Swapping side chains on a minibinder for a Cyanophyceae transcription regulator

The target is a transcription regulator with an HTH domain, from Cyanophyceae.

Target sequence: MQNIARISGKMTLTINPESYGKLLSKYLPKVITNEAENERALSIAETLSNQSDLTPEEEQLLDLLVTLIEDFETKQYTFENNSTPLSRLHFLMEANNLRQSDLLDIFGSKGIASEVFNGKRQISKNHAVRLGARFNVDPALFLV

Starting minibinder: MKMEELIEKLNIAIEILEAAIKKGSEIQIEKAYRLFKELIKSSSIVERKKFQKRISEILELLNK

Structure prediction before any mutation:
């Protein structure tokens, strides 16, 4: 019954229960409990996402699969934001095409800069202020 | 790049965008967003949907 939305050629976005039931029967989405099940769910999700057009029912199934995969992967991987002042600095350097040698003036010496970049020395509050000014970002980005 | 590392970089991009917006740093917003777009191309469909939603919320902040 393709023409439930009917007039003006506009498709309805409501889910057709029979069409959705056929998709569920075909793909059998379920709570994911291991890597093999997750790989199957990812394969189905990639197949759907690569289609040029998705029916409303297919979009709903894709959203369900994404939710199930995200639930499994969050449990599988540590999910707190594990960024550090140093990793944020590295990101800004990459985004601005900068090398460590471009920031030596911030740290005062090559030795101190080297210790910061290899993780032996924390970024000080004075360093964070200078980095914030250099990148025009909140200095708190570079503090624990 | 491993998926774990990619996810970490995407999370950092969000943090930097928020910090740049707070300072009004249009240059750093543009640069961070450009790098975010490059990173998101390498991600899975799950990560793309997740991070695209988060970036949309951040872009709403720019309109305020």
């Amino acid at each position: 019954m393709q023409n439930i939305a009917r007039i003006s050629g506009k498709m309805t976005l409501t889910i057709n229960p029979e069409s959705y039931g056929k998709l569920l029967s075909k793909y059998l989405p379920k709570v994911i409990t291991n890597e093999a099940e997750n790989e199957r769910a990812l394969s189905i999700a990639e197949t759907l996402s690569n289609q040029s057009d998705l029916t409303p029912e297919e979009e709903q199934l894709l959203d369900l699969l994404v939710t199930l995969i995200e639930d499994f992967e969050t449990k599988q991987y540590t999910f707190e934001n594990n960024s550090t002042p140093l990793s944020r600095l590295h990101f800004l350097m990459e985004a601005n095409n900068l090398r460590q040698s471009d920031l030596l003036d911030i740290f005062g010496s090559k030795g101190i800069a080297s210790e910061v970049f290899n993780g032996k020395r924390q970024i000080s509050k004075n360093h964070a202020v200078r980095l914030g000014a250099r990148f025009n970002v909140d200095p708190a980005l570079f503090l624990v | 790049m491993k998926m774990e590392e990619l996810i970490e970089k995407l999370n950092i991009a969000i943090e930097i965008l928020e910090a740049a917006i707070k300072k009004g740093s249009e240059i750093q917003i543009e640069k961070a967003y450009r790098l975010f777009k490059e990173l998101i191309k390498s991600s899975s469909i799950v990560e793309r949907k997740k991070f695209q939603k988060r970036i949309s919320e951040i872009l709403e902040l720019l309109n305020k």

All structures and binding effects here are computed, not measured.

Q: Binder S44 sits in a loop and only grazes target E46. Would S44D be predicted to mature affinity?

A: No, predicted affinity erodes, and the starting design remains the current lead. The aspartate finds no stable partner, and other contacts go, including binder K9's salt bridge to target E94. An added negative charge may be unwelcome near the acidic target E46.

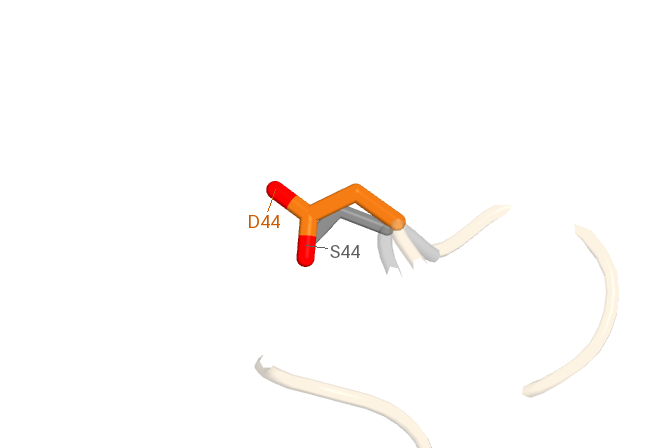
S44D, with the old binder laid onto the new pose, the old side chain gray and the new one orange; target residues, blue in other close-ups, are too distant to draw. Only one of the repeated predictions is pictured each time, with dashes for its possible hydrogen bonds; the description keeps to bonds found in a majority of the models.

Q: On helix 3, binder K49 forms a salt bridge with target D63 and rests against target V66. Does K49E weaken or strengthen modelled binding?

A: Neither; it's steady, and the swap is dropped. The glutamate loses the bridge and only brushes target V66, which suggests that this charge pair contributes little.

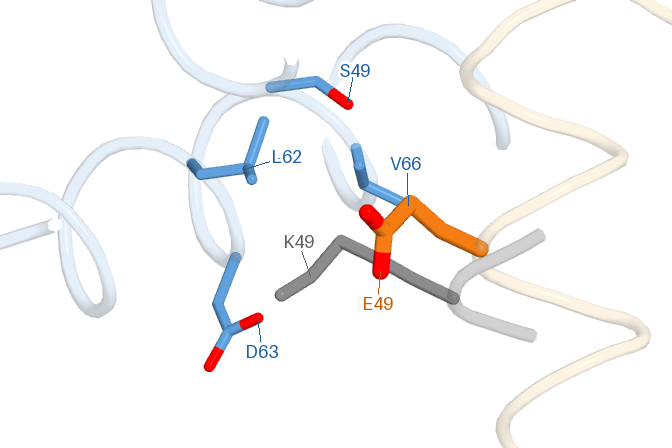
K49E with target S49, L62, D63 and V66.

Q: Binder I14, on helix 1, has no lasting contact with the target. Can you help me understand how I14L affects predicted recognition?

A: It looks essentially the same, so isoleucine stays. Leucine makes no lasting contact either, although binder E15 and I16 now lean on target R88. Exchanging similar hydrophobic residues outside the contact surface probably changes little.

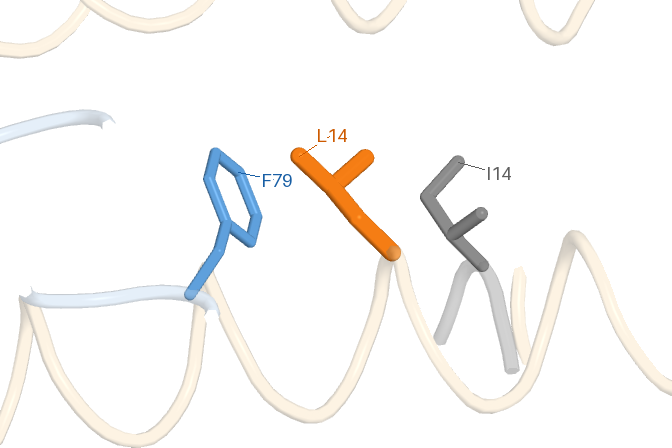
I14L with target F79.

Q: Binder K9, on helix 1, pairs its charge with target E94. True or false: K9R would outperform the current lead in computed binding.

A: False, the two would tie, and lysine stays. Arginine makes the same salt bridge, so either positive side chain seems to serve.

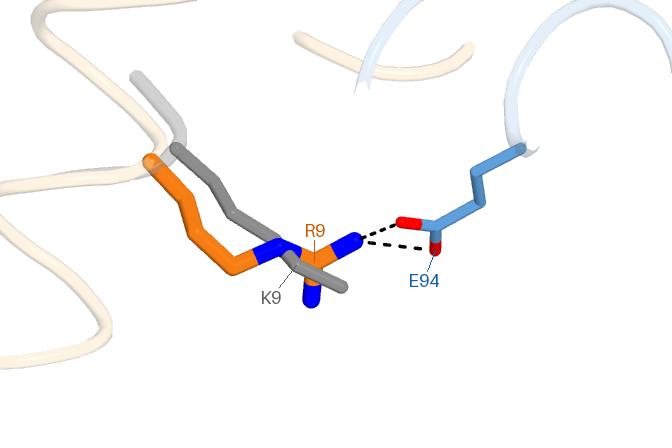
K9R with target E94.

Q: Binder E15, on helix 1, hydrogen-bonds to target S83 and forms a salt bridge with target R88. Would E15Q be expected to mature affinity?

A: No, it erodes predicted affinity and is set aside. Glutamine keeps the hydrogen bond but cannot form the bridge, and contacts with target Y77 and E46 disappear elsewhere. Since the two side chains are so alike in shape, the missing charge is the likely cause.

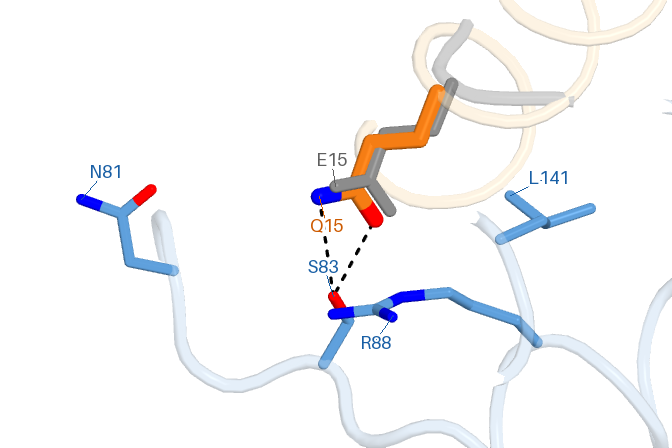
E15Q with target N81, S83, R88 and L141.

Q: Binder I12, on helix 1, nestles among target S83, S87, R88 and F91. Does I12M weaken or strengthen predicted binding?

A: It weakens it sharply, and the current lead stands. The variant cannot be placed reliably on the target, so there are no new contacts to interpret. Perhaps this site needs isoleucine's compact, branched shape, which the longer, more flexible methionine lacks.

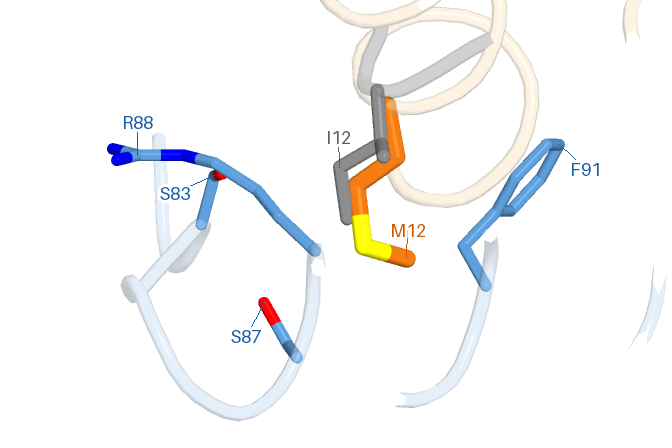
I12M with target S83, S87, R88 and F91.

Q: Binder L39, on helix 2, just reaches target F91. What does L39V do to modelled recognition of the target?

A: Recognition is predicted to suffer, so leucine stays. Valine has no steady hold on the target, and on helix 1, binder K9, I12 and A13 lose contacts with target E94, R88 and F91, respectively. Leucine may help support that helix in its binding position.

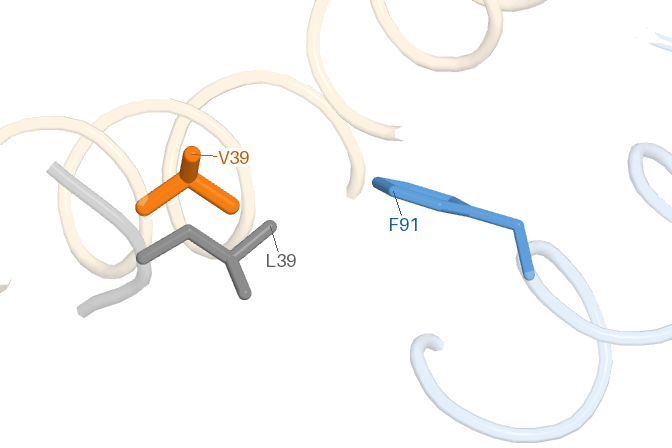
L39V with target F91.

Q: Binder I16, on helix 1, lies against target F91, L92 and L141. True or false: I16V would beat the current lead in predicted binding.

A: True, and this variant becomes the current lead. Valine touches the same hydrophobic residues, so the contacts alone do not explain the gain. One possibility is that a slightly smaller side chain fits this patch with less crowding.

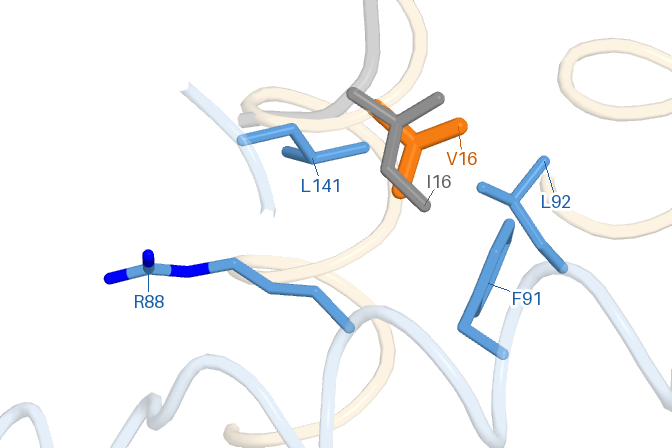
I16V with target R88, F91, L92 and L141.

Q: Binder Q28, on helix 2, touches target L92, F135 and V137 and hydrogen-bonds to target N96. Would Q28D count as affinity-maturing in the predictions?

A: No, computed affinity erodes severely, and the swap is discarded. No trustworthy bound arrangement emerges. Aspartate is shorter and charged, so it plausibly loses glutamine's reach while pushing a charge into largely hydrophobic surroundings.

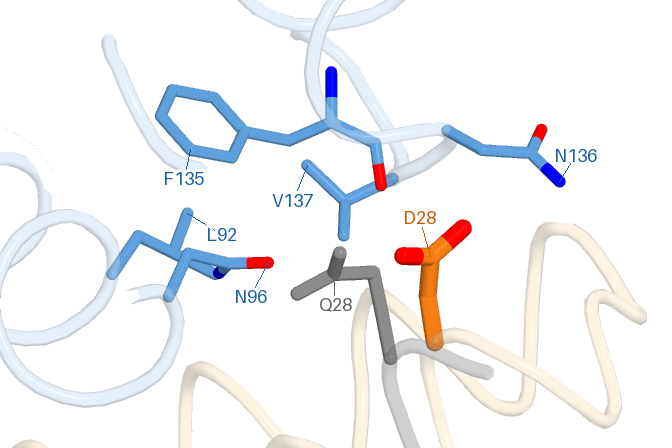
Q28D, with the variant laid onto the earlier design's pose, beside target L92, N96, F135, N136 and V137.

Q: Binder E4, near the start of helix 1, rests on target Y77. Does E4Q weaken or strengthen computed binding?

A: It strengthens it, making E4Q+I16V the current lead. Glutamine keeps the contact with target Y77 and adds a hydrogen bond to the backbone of target T78. Further along, binder N11 and E15 gain hydrogen bonds to the target's F79 backbone and N81, respectively, though some packing is lost elsewhere. Unlike glutamate, glutamine can donate a hydrogen bond, which may help settle the helix against this target loop.

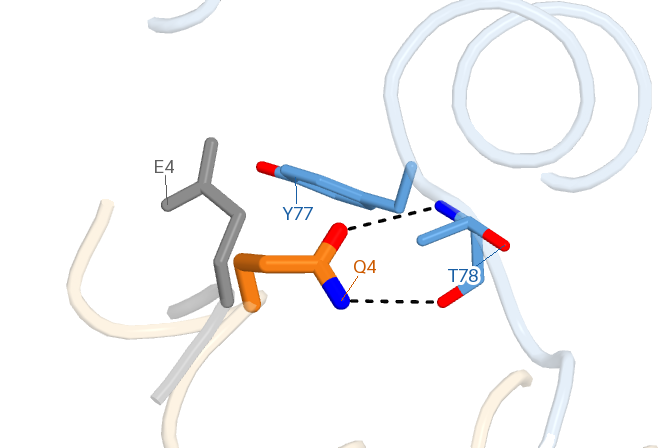
E4Q with target Y77 and T78.

Q: Binder V16 sits against target F91, L92 and L141. I wonder, how does V16A affect predicted recognition?

A: It looks essentially unchanged, and valine is kept. Of those partners, alanine retains only target F91. With valine ahead of isoleucine and level with alanine, avoiding bulk here may matter more than touching the whole patch.

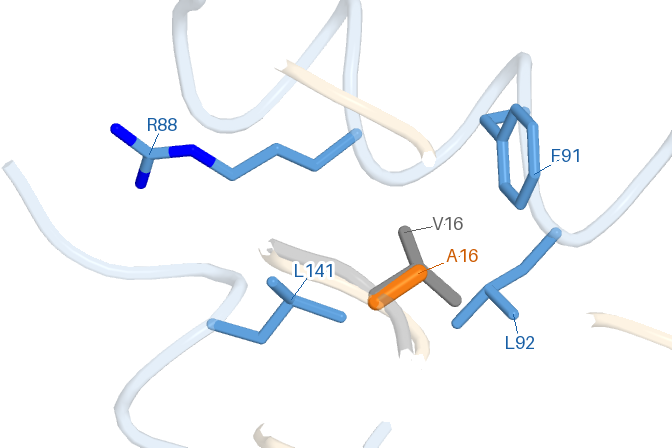
V16A with target R88, F91, L92 and L141.

Q: Binder K22, late in helix 1, lies against target D138 and forms a salt bridge with it. True or false: K22V would be predicted to outperform the current lead.

A: False, they would tie, and the swap is not adopted. Valine still touches target D138, as binder K23 now does, but the bridge is gone. That charge pair appears dispensable.

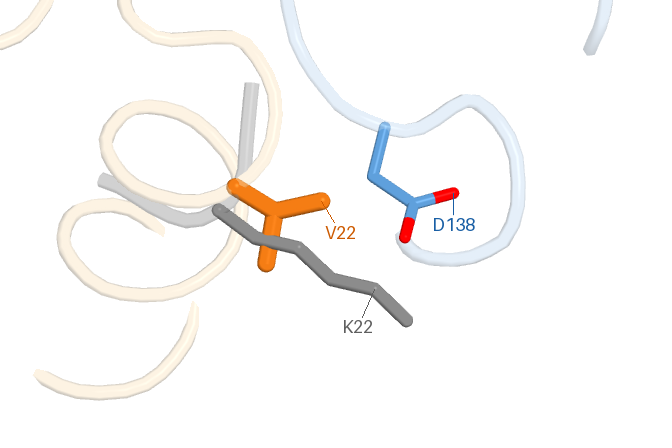
K22V with target D138.

Q: Binder M3, on helix 1, leans on target Y77. Would M3W be expected to mature affinity?

A: No, modelled affinity erodes, so methionine stays. Tryptophan touches target Y77 and E73 and hydrogen-bonds to the latter. Despite other gains, binder Q4 and N11 lose their hydrogen bonds to the target backbone, and binder I7 leaves target Y77. The large ring may win its own contacts at the expense of its neighbours' fit.

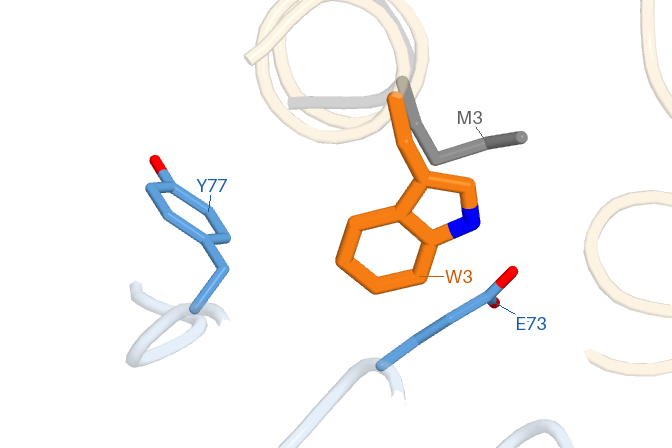
M3W with target E73 and Y77.

Q: Binder K22 still pairs with target D138. Does K22R weaken or strengthen predicted binding?

A: Neither; it holds steady, and lysine remains. Arginine preserves both the packing and the salt bridge. Since lysine, arginine and valine all fare alike, this position seems tolerant.

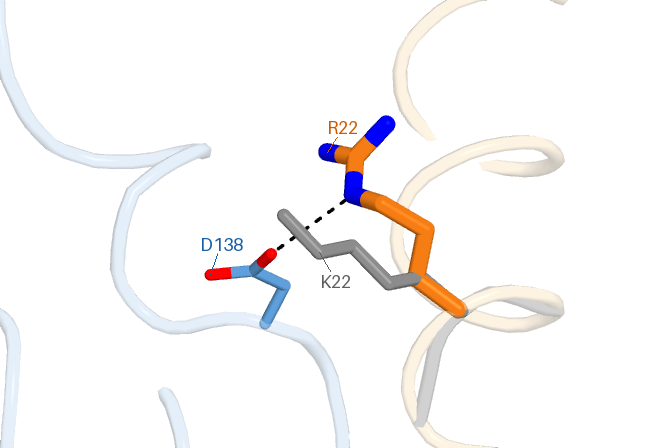
K22R with target D138.

Q: Binder K31, on helix 2, touches target A95 and hydrogen-bonds to target N96. Could you explain the effect of K31L on computed recognition?

A: It comes out about the same, leaving the current lead in place. Leucine rests against target N96 without a hydrogen bond, and binder Q28 loses its bond to the backbone of target F135. Either these bonds add little or the new packing offsets their loss.

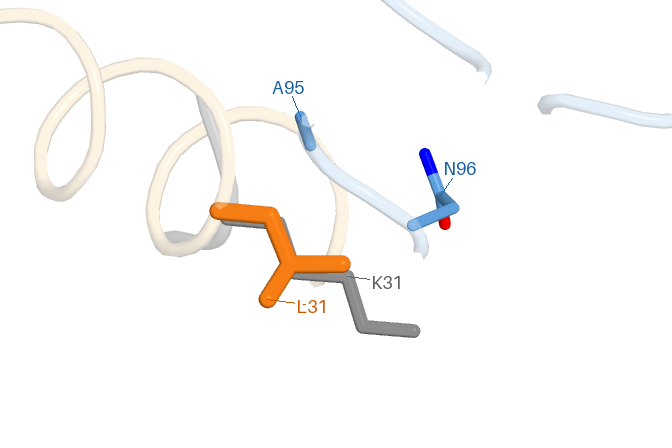
K31L with target A95 and N96.

Q: Binder E47, on helix 3, sits near target E73, which is also negative. True or false: E47Q would outperform the current lead in modelled binding.

A: True, and the swap joins the current lead. Glutamine settles against target F79, while binder S44 gains a hydrogen bond to target E73. Removing the charge probably relieves repulsion from this acidic stretch of the target.

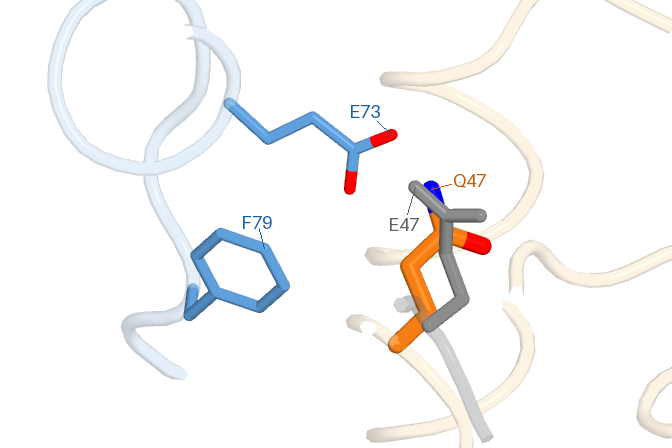
E47Q with target E73 and F79.

Q: Binder S25, in the loop after helix 1, touches target N136 and hydrogen-bonds to both its side chain and its backbone. Would S25A be predicted to mature affinity?

A: No, computed affinity stays flat, and serine is retained. Alanine loses both bonds but still touches target N136, and binder Q28 regains packing against target F135. Such bonds may offer little advantage over bonds to water.

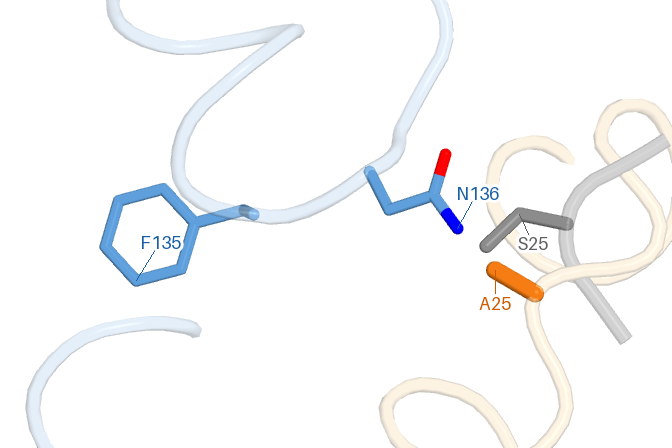
S25A with target F135 and N136.

The best design overall is E4Q+I16V+E47Q, which is predicted to bind far better than the starting minibinder and has a confidently modelled interface.

Final sequence: MKMQELIEKLNIAIEVLEAAIKKGSEIQIEKAYRLFKELIKSSSIVQRKKFQKRISEILELLNK

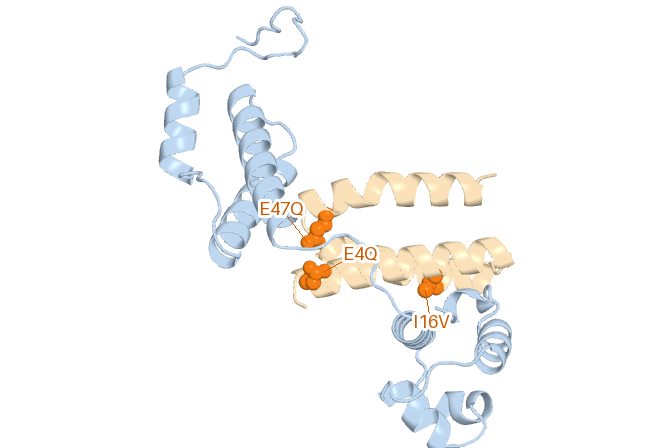
The final complex, with the target pale blue, the binder pale orange and the side chains of E4Q+I16V+E47Q as orange spheres.

For this target, the predictions favor a closely fitted hydrophobic centre around target F91: isoleucine at binder position 12, a small residue such as valine or alanine at 16, and leucine in support at 39. Around that centre, they favor glutamate at binder 15 to pair with target R88, and glutamine at binder 28 to reach target N96. Neutral glutamine is also preferred to glutamate at binder 4, beside the target loop carrying Y77 and T78, and at binder 47, near target E73.

Binder positions 9, 14, 22, 25, 31 and 49 tolerate the swaps tried, even some that remove a salt bridge or hydrogen bond. The predictions argue against negative charge at binder 28, 44 or 47, losing the charge at 15, methionine at 12, shortening 39 to valine, and a bulky tryptophan at 3.